A binder for this site on a MoaD family protein from Halobacteroidaceae had to cover exposed hydrophobic side chains while accommodating the lysines and arginines around them. It also faced a glycine-rich tail that offered mostly backbone to hold. All structures and changes in binding described here were computed, not measured.

Target sequence: MKVKLLATLRDITDCKEVCLEASNINQVIDELIAEYGSAMENKLLDDKEVRESLTILVNGRNILYLDGLETELKTKDVVTIFPRVAGG

Starting binder, the initial lead: HPVYTVKARIVRISGDIYYVASVEVDGKRFSFQVVLEEEDGKLKVEEQYASENGKPIEVLSAVVDDNDNVTVTVRDKDGKEITVIMVPEQ

This is the structural model for those sequences.
């Protein structure tokens, strides 16, 4: 599937989109960290858990309306991850 | 349905432009973050996030006009539609 990365996450990948094979959001997180290393881990995780300040969408829907980090993914799905900023 | 005009703080992060605002309506705090990118000299909505009292709510539409104002329509947790016009503040 396609993973869109915005803001500071795009600085790590040097592109807006990457292609991954993952069956759920947890695996997307793991694959991004495996590919991009500690720089990505620092942006995605706080104290070894996915940062609450991240917005994660599947086909435009927030995963909080789905199954959270266990949300299942299909090959045609588009995952978007971007950080929220303070003051919002 | 009701329409509110708010000043939005502009935050530039890694080539993306965030409009950030909040408004209190009927004792509830609505917060908005709209991520824009510039394409051919014009702003385009890339993604959006809204919350009611810190919990994500559904964004029904987000559009940017020729004056760089962003109009966002959301449905609150009670099913009520609210529209906010985000006016950029320097």
């Amino acid at each position: 599937m396609k993973v869109k990365l915005l803001a500071t996450l795009r600085d790590i990948t040097d592109c807006k989109e990457v292609c991954l094979e993952a069956s759920n959001i947890n695996q997307v997180i793991d694959e991004l960290i495996a590919e991009y290393g500690s720089a990505m881990e620092n942006k995605l995780l706080d104290d070894k858990e996915v940062r609450e300040s991240l917005t994660i969408l599947v086909n435009g829907r927030n995963i909080l309306y789905l199954d959270g980090l266990e949300t299942e993914l299909k090959t045609k799905d588009v995952v978007t991850i971007f950080p929220r900023v303070a003051g919002g | 349905h009701p329409v509110y005009t708010v000043k939005a703080r502009i935050v530039r992060i890694s080539g993306d432009i965030y409009y950030v605002a909040s408004v209190e309506v009927d004792g509830k705090r609505f917060s908005f973050q709209v991520v824009l990118e510039e394409e051919d000299g014009k702003l385009k909505v890339e993604e959006q996030y809204a919350s009611e009292n810190g919990k994500p709510i559904e964004v029904l539409s987000a559009v940017v006009d020729d004056n760089d104002n962003v109009t966002v329509t959301v449905r609150d947790k009670d099913g009520k539609e609210i529209t906010v016009i985000m006016v950029p503040e320097q």

The first mutant was Asp16Ser/Ser31Ala. Binder Asp16 had hydrogen-bonded to the target's Ala7 backbone and formed a salt bridge with Arg10, while Ser31 grazed target Gly88. On this prediction, binding would be about the same, so the lead stayed. Ser16 kept the backbone bond and Ala31 rested against Gly88. Binder Glu37 picked up Arg10, perhaps compensating for the lost bridge.

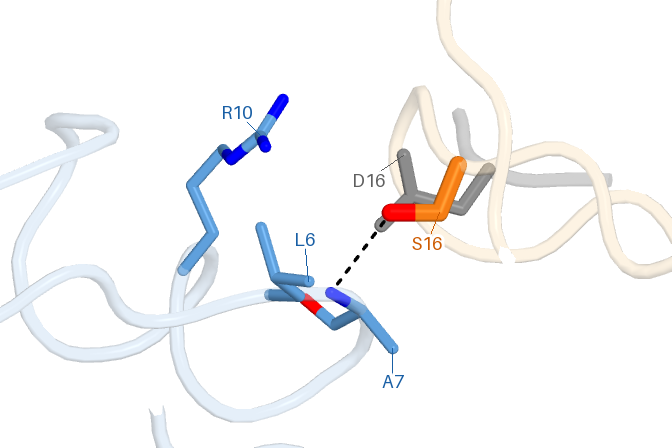
Asp16Ser, with the old side chain in gray, the new one in orange and target Leu6, Ala7 and Arg10 in blue. Dashes in these pictures mark polar contacts in a single prediction; a bond that most other predictions lack is treated as absent in the text.

Glu37Phe/Pro56Asp/Glu58Lys changed a glutamate paired with target Lys16 and two residues whose backbones bonded to target Tyr65. Against the current lead, it was predicted to be a poorer binder and was dropped. Phe37 found no steady partner, and although Asp56 bonded to target Asn62, both Tyr65 bonds disappeared. Losing these and the salt bridge probably outweighed the gain.

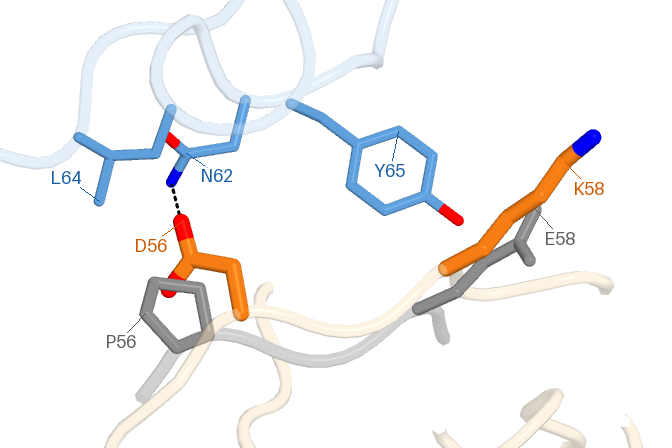
Pro56Asp and Glu58Lys near target Asn62, Leu64 and Tyr65.

In Ile13Leu/Val64Leu, the old isoleucine had lain against target Ala7, and the valine had made no lasting target contact. Predicted binding improved, and this became the current lead. Binder Leu13 and Ser14 both reached target Thr8, while binder Leu64 remained off the interface. Broader coverage may have helped, but neither swap was tested alone.

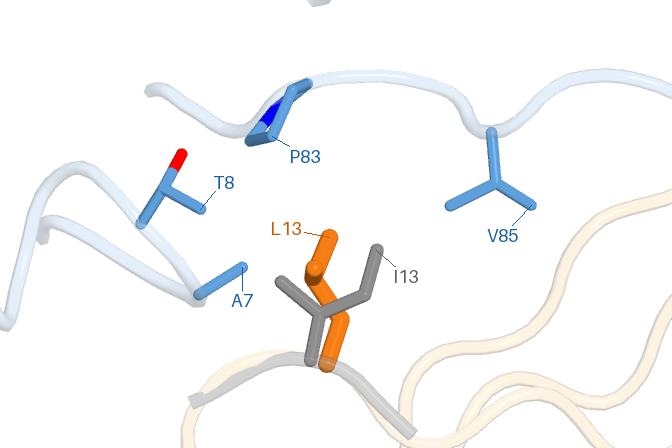
Ile13Leu beside target Ala7, Thr8, Pro83 and Val85.

Glu46Val/Tyr49Arg replaced a glutamate touching target Lys4 and Leu6 and a tyrosine lying across target Thr55, Phe82 and Arg84. The pair was a predicted loss for binding and was not kept. Val46 retained Leu6 without the Lys4 salt bridge. Arg49 bonded to Thr55 but brought positive charge close to Arg84, a plausible source of repulsion.

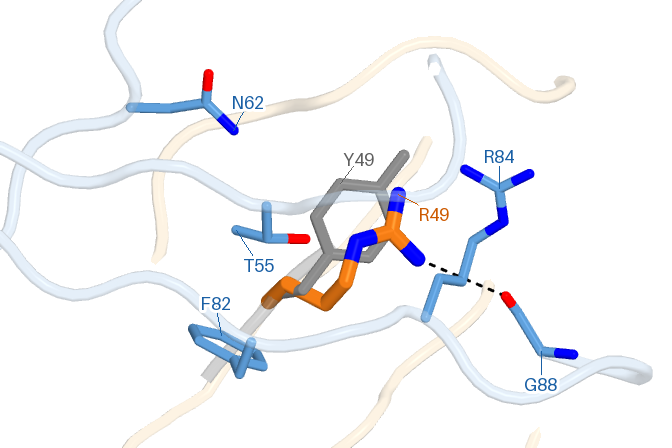
Tyr49Arg among target Thr55, Phe82 and Arg84.

Leu13Phe/Glu46Ile/Tyr49Lys altered those same two positions, plus the leucine covering target Ala7 and Thr8. In silico it looked like a major downgrade and was discarded. No reliable binding arrangement emerged, leaving no contacts to explain the result.

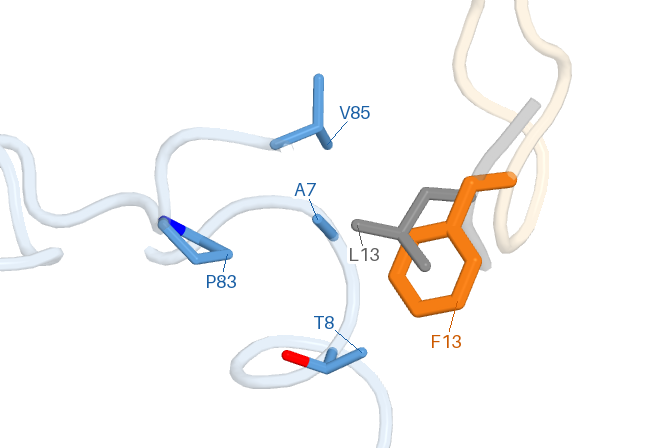
Leu13Phe, overlaid on the earlier design's pose, with target Ala7, Thr8 and Val85.

Next came Arg9Leu/Glu47Gln. Binder Arg9 had bonded to the target's Ala86 backbone, while Glu47 paired with target Lys4, bonded to Thr80 and lay against Leu6, Leu57 and Phe82. The model expected greatly diminished binding, and the lead stood. The complex could not be placed with confidence, although leucine's inability to supply Arg9's hydrogen bond offered one possible reason.

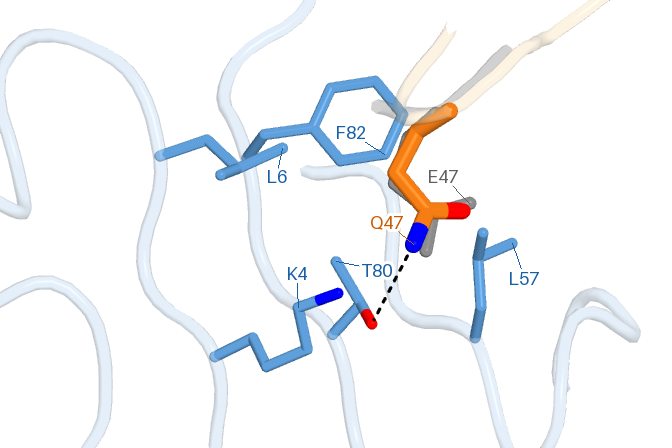
Glu47Gln with target Lys4, Leu6, Leu57, Thr80 and Phe82.

Asp16Asn/Tyr18Arg/Tyr49Phe changed the partner of target Arg10, the tyrosine over target Phe82 and Arg84, and binder Tyr18, which touched target Ala7 and Val85 and bonded to the Pro83 backbone. On this prediction, binding would be much weaker, so none was kept. The binder's placement was again uncertain. Arginine at 18 seemed an awkward match for a largely nonpolar patch, but the swaps could not be separated.

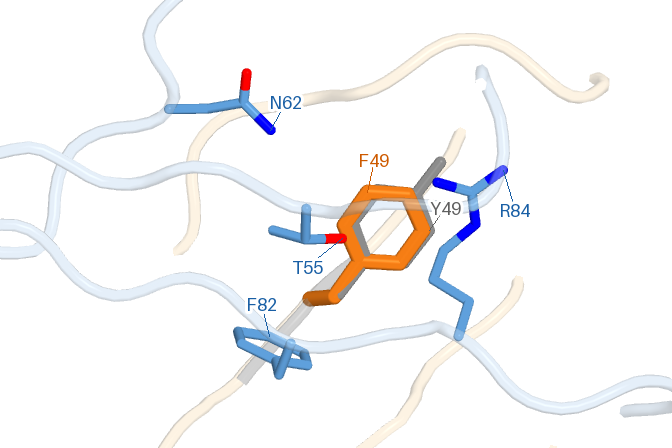
Tyr49Phe, overlaid on the earlier design's pose, with target Thr55, Phe82 and Arg84.

In Leu36Thr/Glu46Leu/Glu47Gly, the old leucine had no steady target contact, while both glutamates paired with target Lys4 and binder Glu47 lay across target Leu6, Leu57 and Phe82. The mutant was predicted to be a far better binder and became the current lead, despite losing both salt bridges. Leu46 covered Leu6, Gly47 made only glancing contact and Thr36 made no steady contact. Binder Gln48 and Ile57 gained hydrogen bonds to the target's Gly60 backbone and Tyr65, respectively. Removing a carboxylate from a hydrophobic surface may have avoided the cost of stripping away its water and let the strand settle closer.

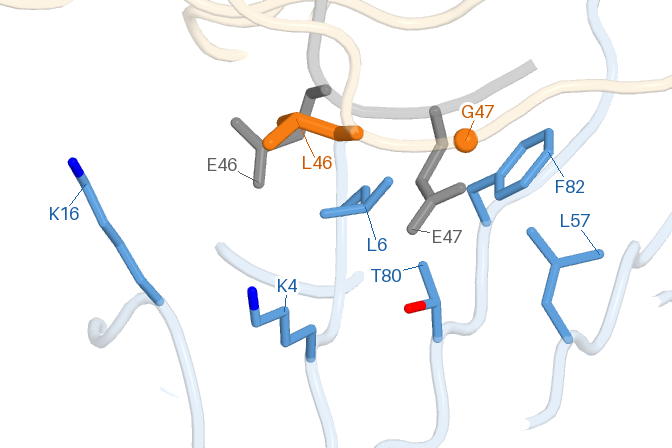
Glu47Gly and Glu46Leu facing target Lys4, Leu6, Leu57 and Phe82.

Leu13Ile/Thr36Leu reverted the residue on target Ala7 and Thr8 and another away from the interface. Predicted binding held roughly steady, and the lead was unchanged. Ile13 traded Thr8 for target Val85, and Leu36 had no lasting partner. Unless the effects cancelled, neither Leu13 nor Thr36 was essential to the earlier gains.

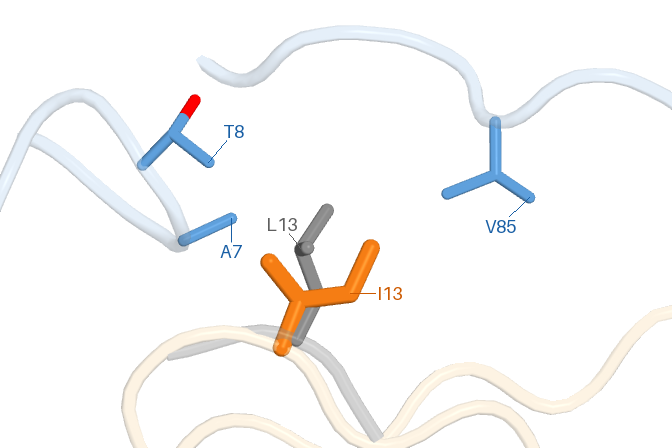
Leu13Ile beside target Ala7, Thr8 and Val85.

Leu13Asn/Asp16Asn/Val35Ile replaced the binder's contacts with target Ala7, Thr8 and Arg10, along with a valine on target Leu6 and Phe82. It was essentially binding-neutral in the model and was not adopted. Asn13 bonded to the Thr8 backbone, Asn16 kept the Ala7 bond and Ile35 preserved the hydrophobic contacts. Binder Glu37 again took over Arg10, suggesting that position 16 need not carry the charge.

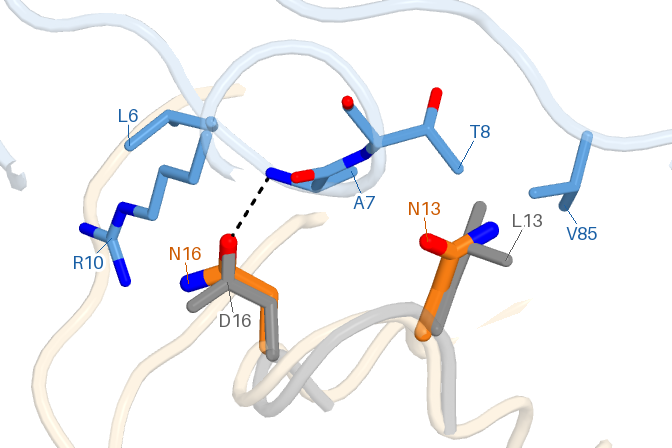
Leu13Asn and Asp16Asn near target Ala7, Thr8 and Arg10.

Tyr18Met/Ser31Met removed two hydroxyls, which had bonded to the target backbone at Pro83 and Gly88. Computationally it looked like a steep downgrade and was set aside. Met18 touched target Val85 but lost Ala7, Met31 leaned on target Arg84, and both hydrogen bonds vanished. Methionine probably could not replace tyrosine's combination of a flat ring and a polar tip.

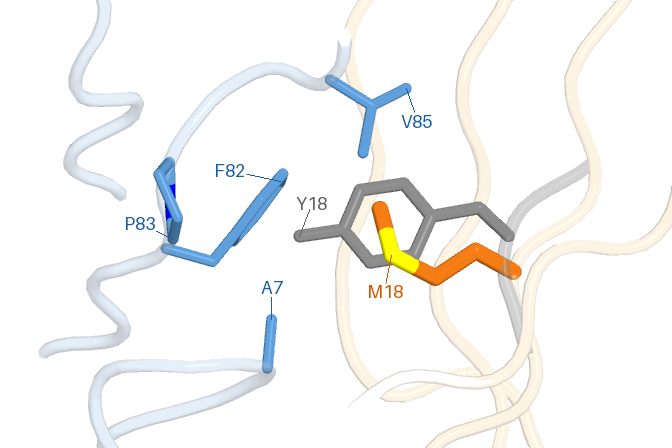
Tyr18Met with target Ala7, Pro83 and Val85.

Arg9Ile/Asp16Glu changed the residues bonded to the target's Ala86 and Ala7 backbones, the second also paired with Arg10. The model expected sharply diminished binding, so the lead stayed. Glu16 retained both interactions, whereas Ile9 lost steady contact with the target. That pointed toward Arg9's hold on the tail, although the longer acid could also have contributed.

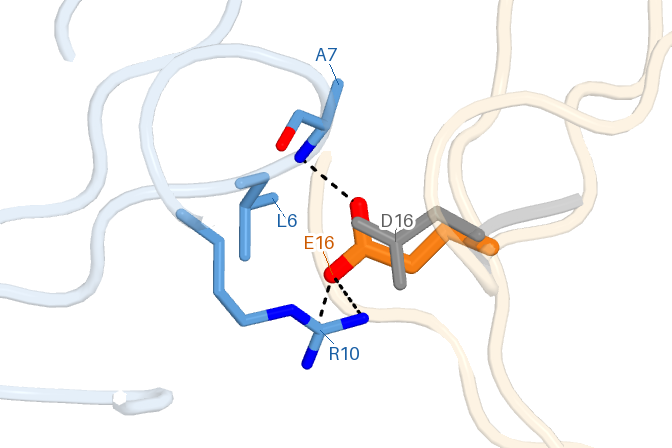
Asp16Glu beside target Leu6, Ala7 and Arg10.

In Ser31Arg/Tyr49Leu/Glu58Gln, the old residues had bonded to target Gly88, covered target Thr55, Phe82 and Arg84, and paired with target Arg61, respectively. On this prediction, binding would be weaker, and the mutant was dropped. Arg31 only brushed Gly88, Leu49 lost Thr55, and Gln58 kept target Tyr65 without the salt bridge. Several small losses may have added up.

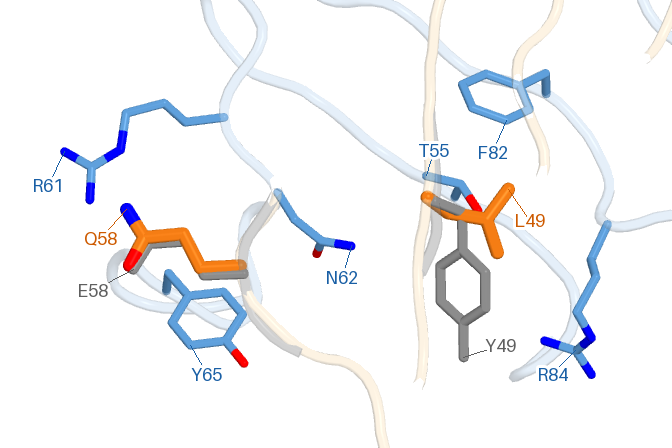
Tyr49Leu and Glu58Gln with target Thr55, Arg61, Tyr65, Phe82 and Arg84.

Ser31Thr/Gly47Phe replaced the serine bonded to target Gly88 and the glycine skimming target Leu57 and Phe82. It was predicted to be a much poorer binder than the current lead and was not kept. Thr31 lost the hydrogen bond. Phe47 touched target Leu6, Leu57, Thr80 and Phe82, but binder Val35, Gln48 and Tyr49 each lost a contact. The ring may have wedged the surfaces apart despite its suitable hydrophobicity.

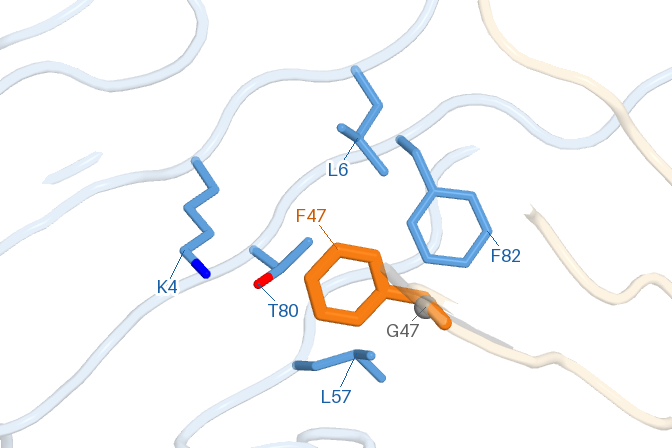
Gly47Phe against target Leu6, Leu57, Thr80 and Phe82.

Asp16Tyr/Gln48Asn altered the partner of target Ala7 and Arg10 and the glutamine bonded to the target's Gly60 backbone. Predicted binding deteriorated, and the lead stood. Tyr16 bonded to Arg10 but gave up the salt bridge and the Ala7 backbone bond. Asn48 lost Gly60, probably because it was too short.

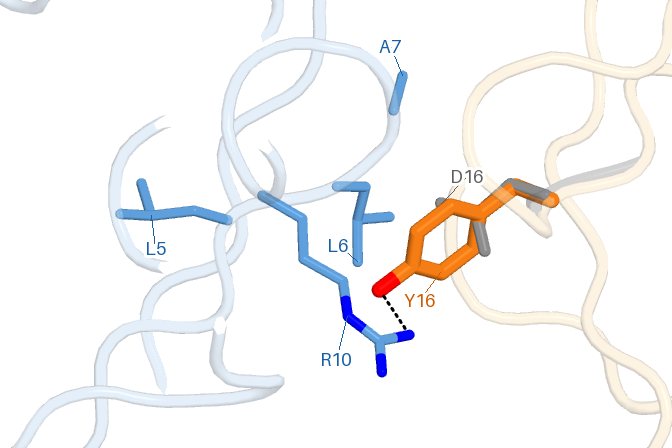
Asp16Tyr near target Leu6, Ala7 and Arg10.

Tyr18Glu/Leu46Ile changed the tyrosine on target Ala7, Pro83 and Val85 and the leucine on target Leu6. It was a large predicted loss and was discarded. Ile46 kept Leu6, but Glu18 scarcely reached Ala7 or Val85 and lost the Pro83 bond. Replacing the ring with a charge was the likelier cause, though isoleucine at 46 was never tested alone.

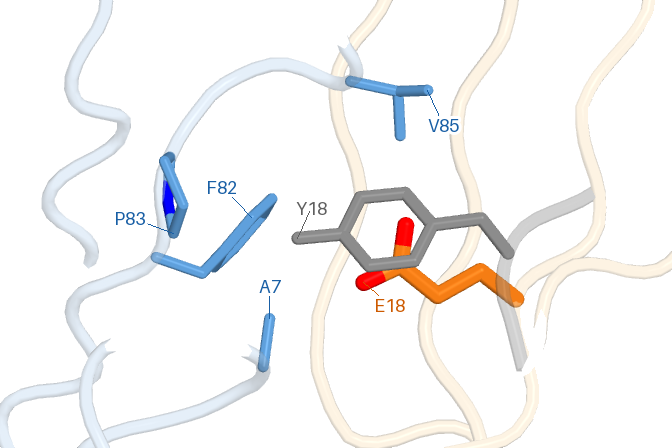
Tyr18Glu with target Ala7, Pro83 and Val85.

Gly47Ala/Ile57Arg replaced the glycine near target Leu57 and Phe82 and the binder isoleucine whose backbone bonded to target Tyr65. In silico it looked like a wash, so the lead stayed. Ala47 met Phe82, while Arg57 lost the Tyr65 bond. There appeared to be room for a methyl group at 47.

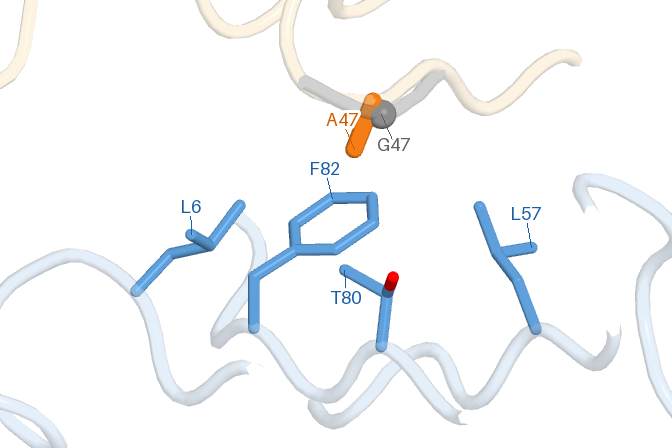
Gly47Ala facing target Leu6, Leu57, Thr80 and Phe82.

The best design carried Ile13Leu/Leu36Thr/Glu46Leu/Glu47Gly/Val64Leu. It was predicted to bind far better than the starting binder, with a confidently modelled interface.

Final sequence: HPVYTVKARIVRLSGDIYYVASVEVDGKRFSFQVVTEEEDGKLKVLGQYASENGKPIEVLSAVLDDNDNVTVTVRDKDGKEITVIMVPEQ

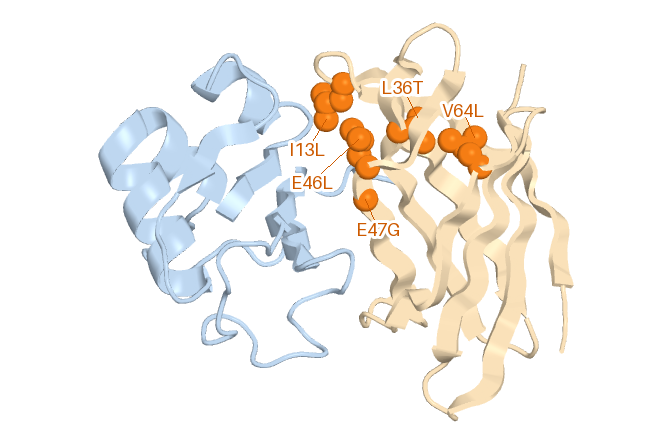
The final complex, with the target in pale blue, the binder in pale orange and side chains differing from the start as orange spheres.

Overall, the predictions favored leucine at binder position 46 and glycine or alanine at 47, facing the hydrophobic patch of target Leu6, Leu57 and Phe82, even without salt bridges to Lys4. Valine or isoleucine at binder position 35 covered the same patch. They also favored keeping binder Tyr18 on target Ala7, Pro83 and Val85, and binder Tyr49 across target Thr55, Phe82 and Arg84. Around these, binder Arg9 and Gln48 supplied long polar side chains that reached target backbone, while Glu37 and Glu58 met target Lys16 and Arg61.

Binder position 13 tolerated leucine, isoleucine or asparagine, 16 a short polar residue, and 31 serine or alanine. The predictions argued against bulk at 47, positive charge at 49 beside target Arg84, aliphatic residues at 9 and loss of the tyrosine at 18. Because every mutant combined swaps, these preferences remained inferences rather than isolated effects.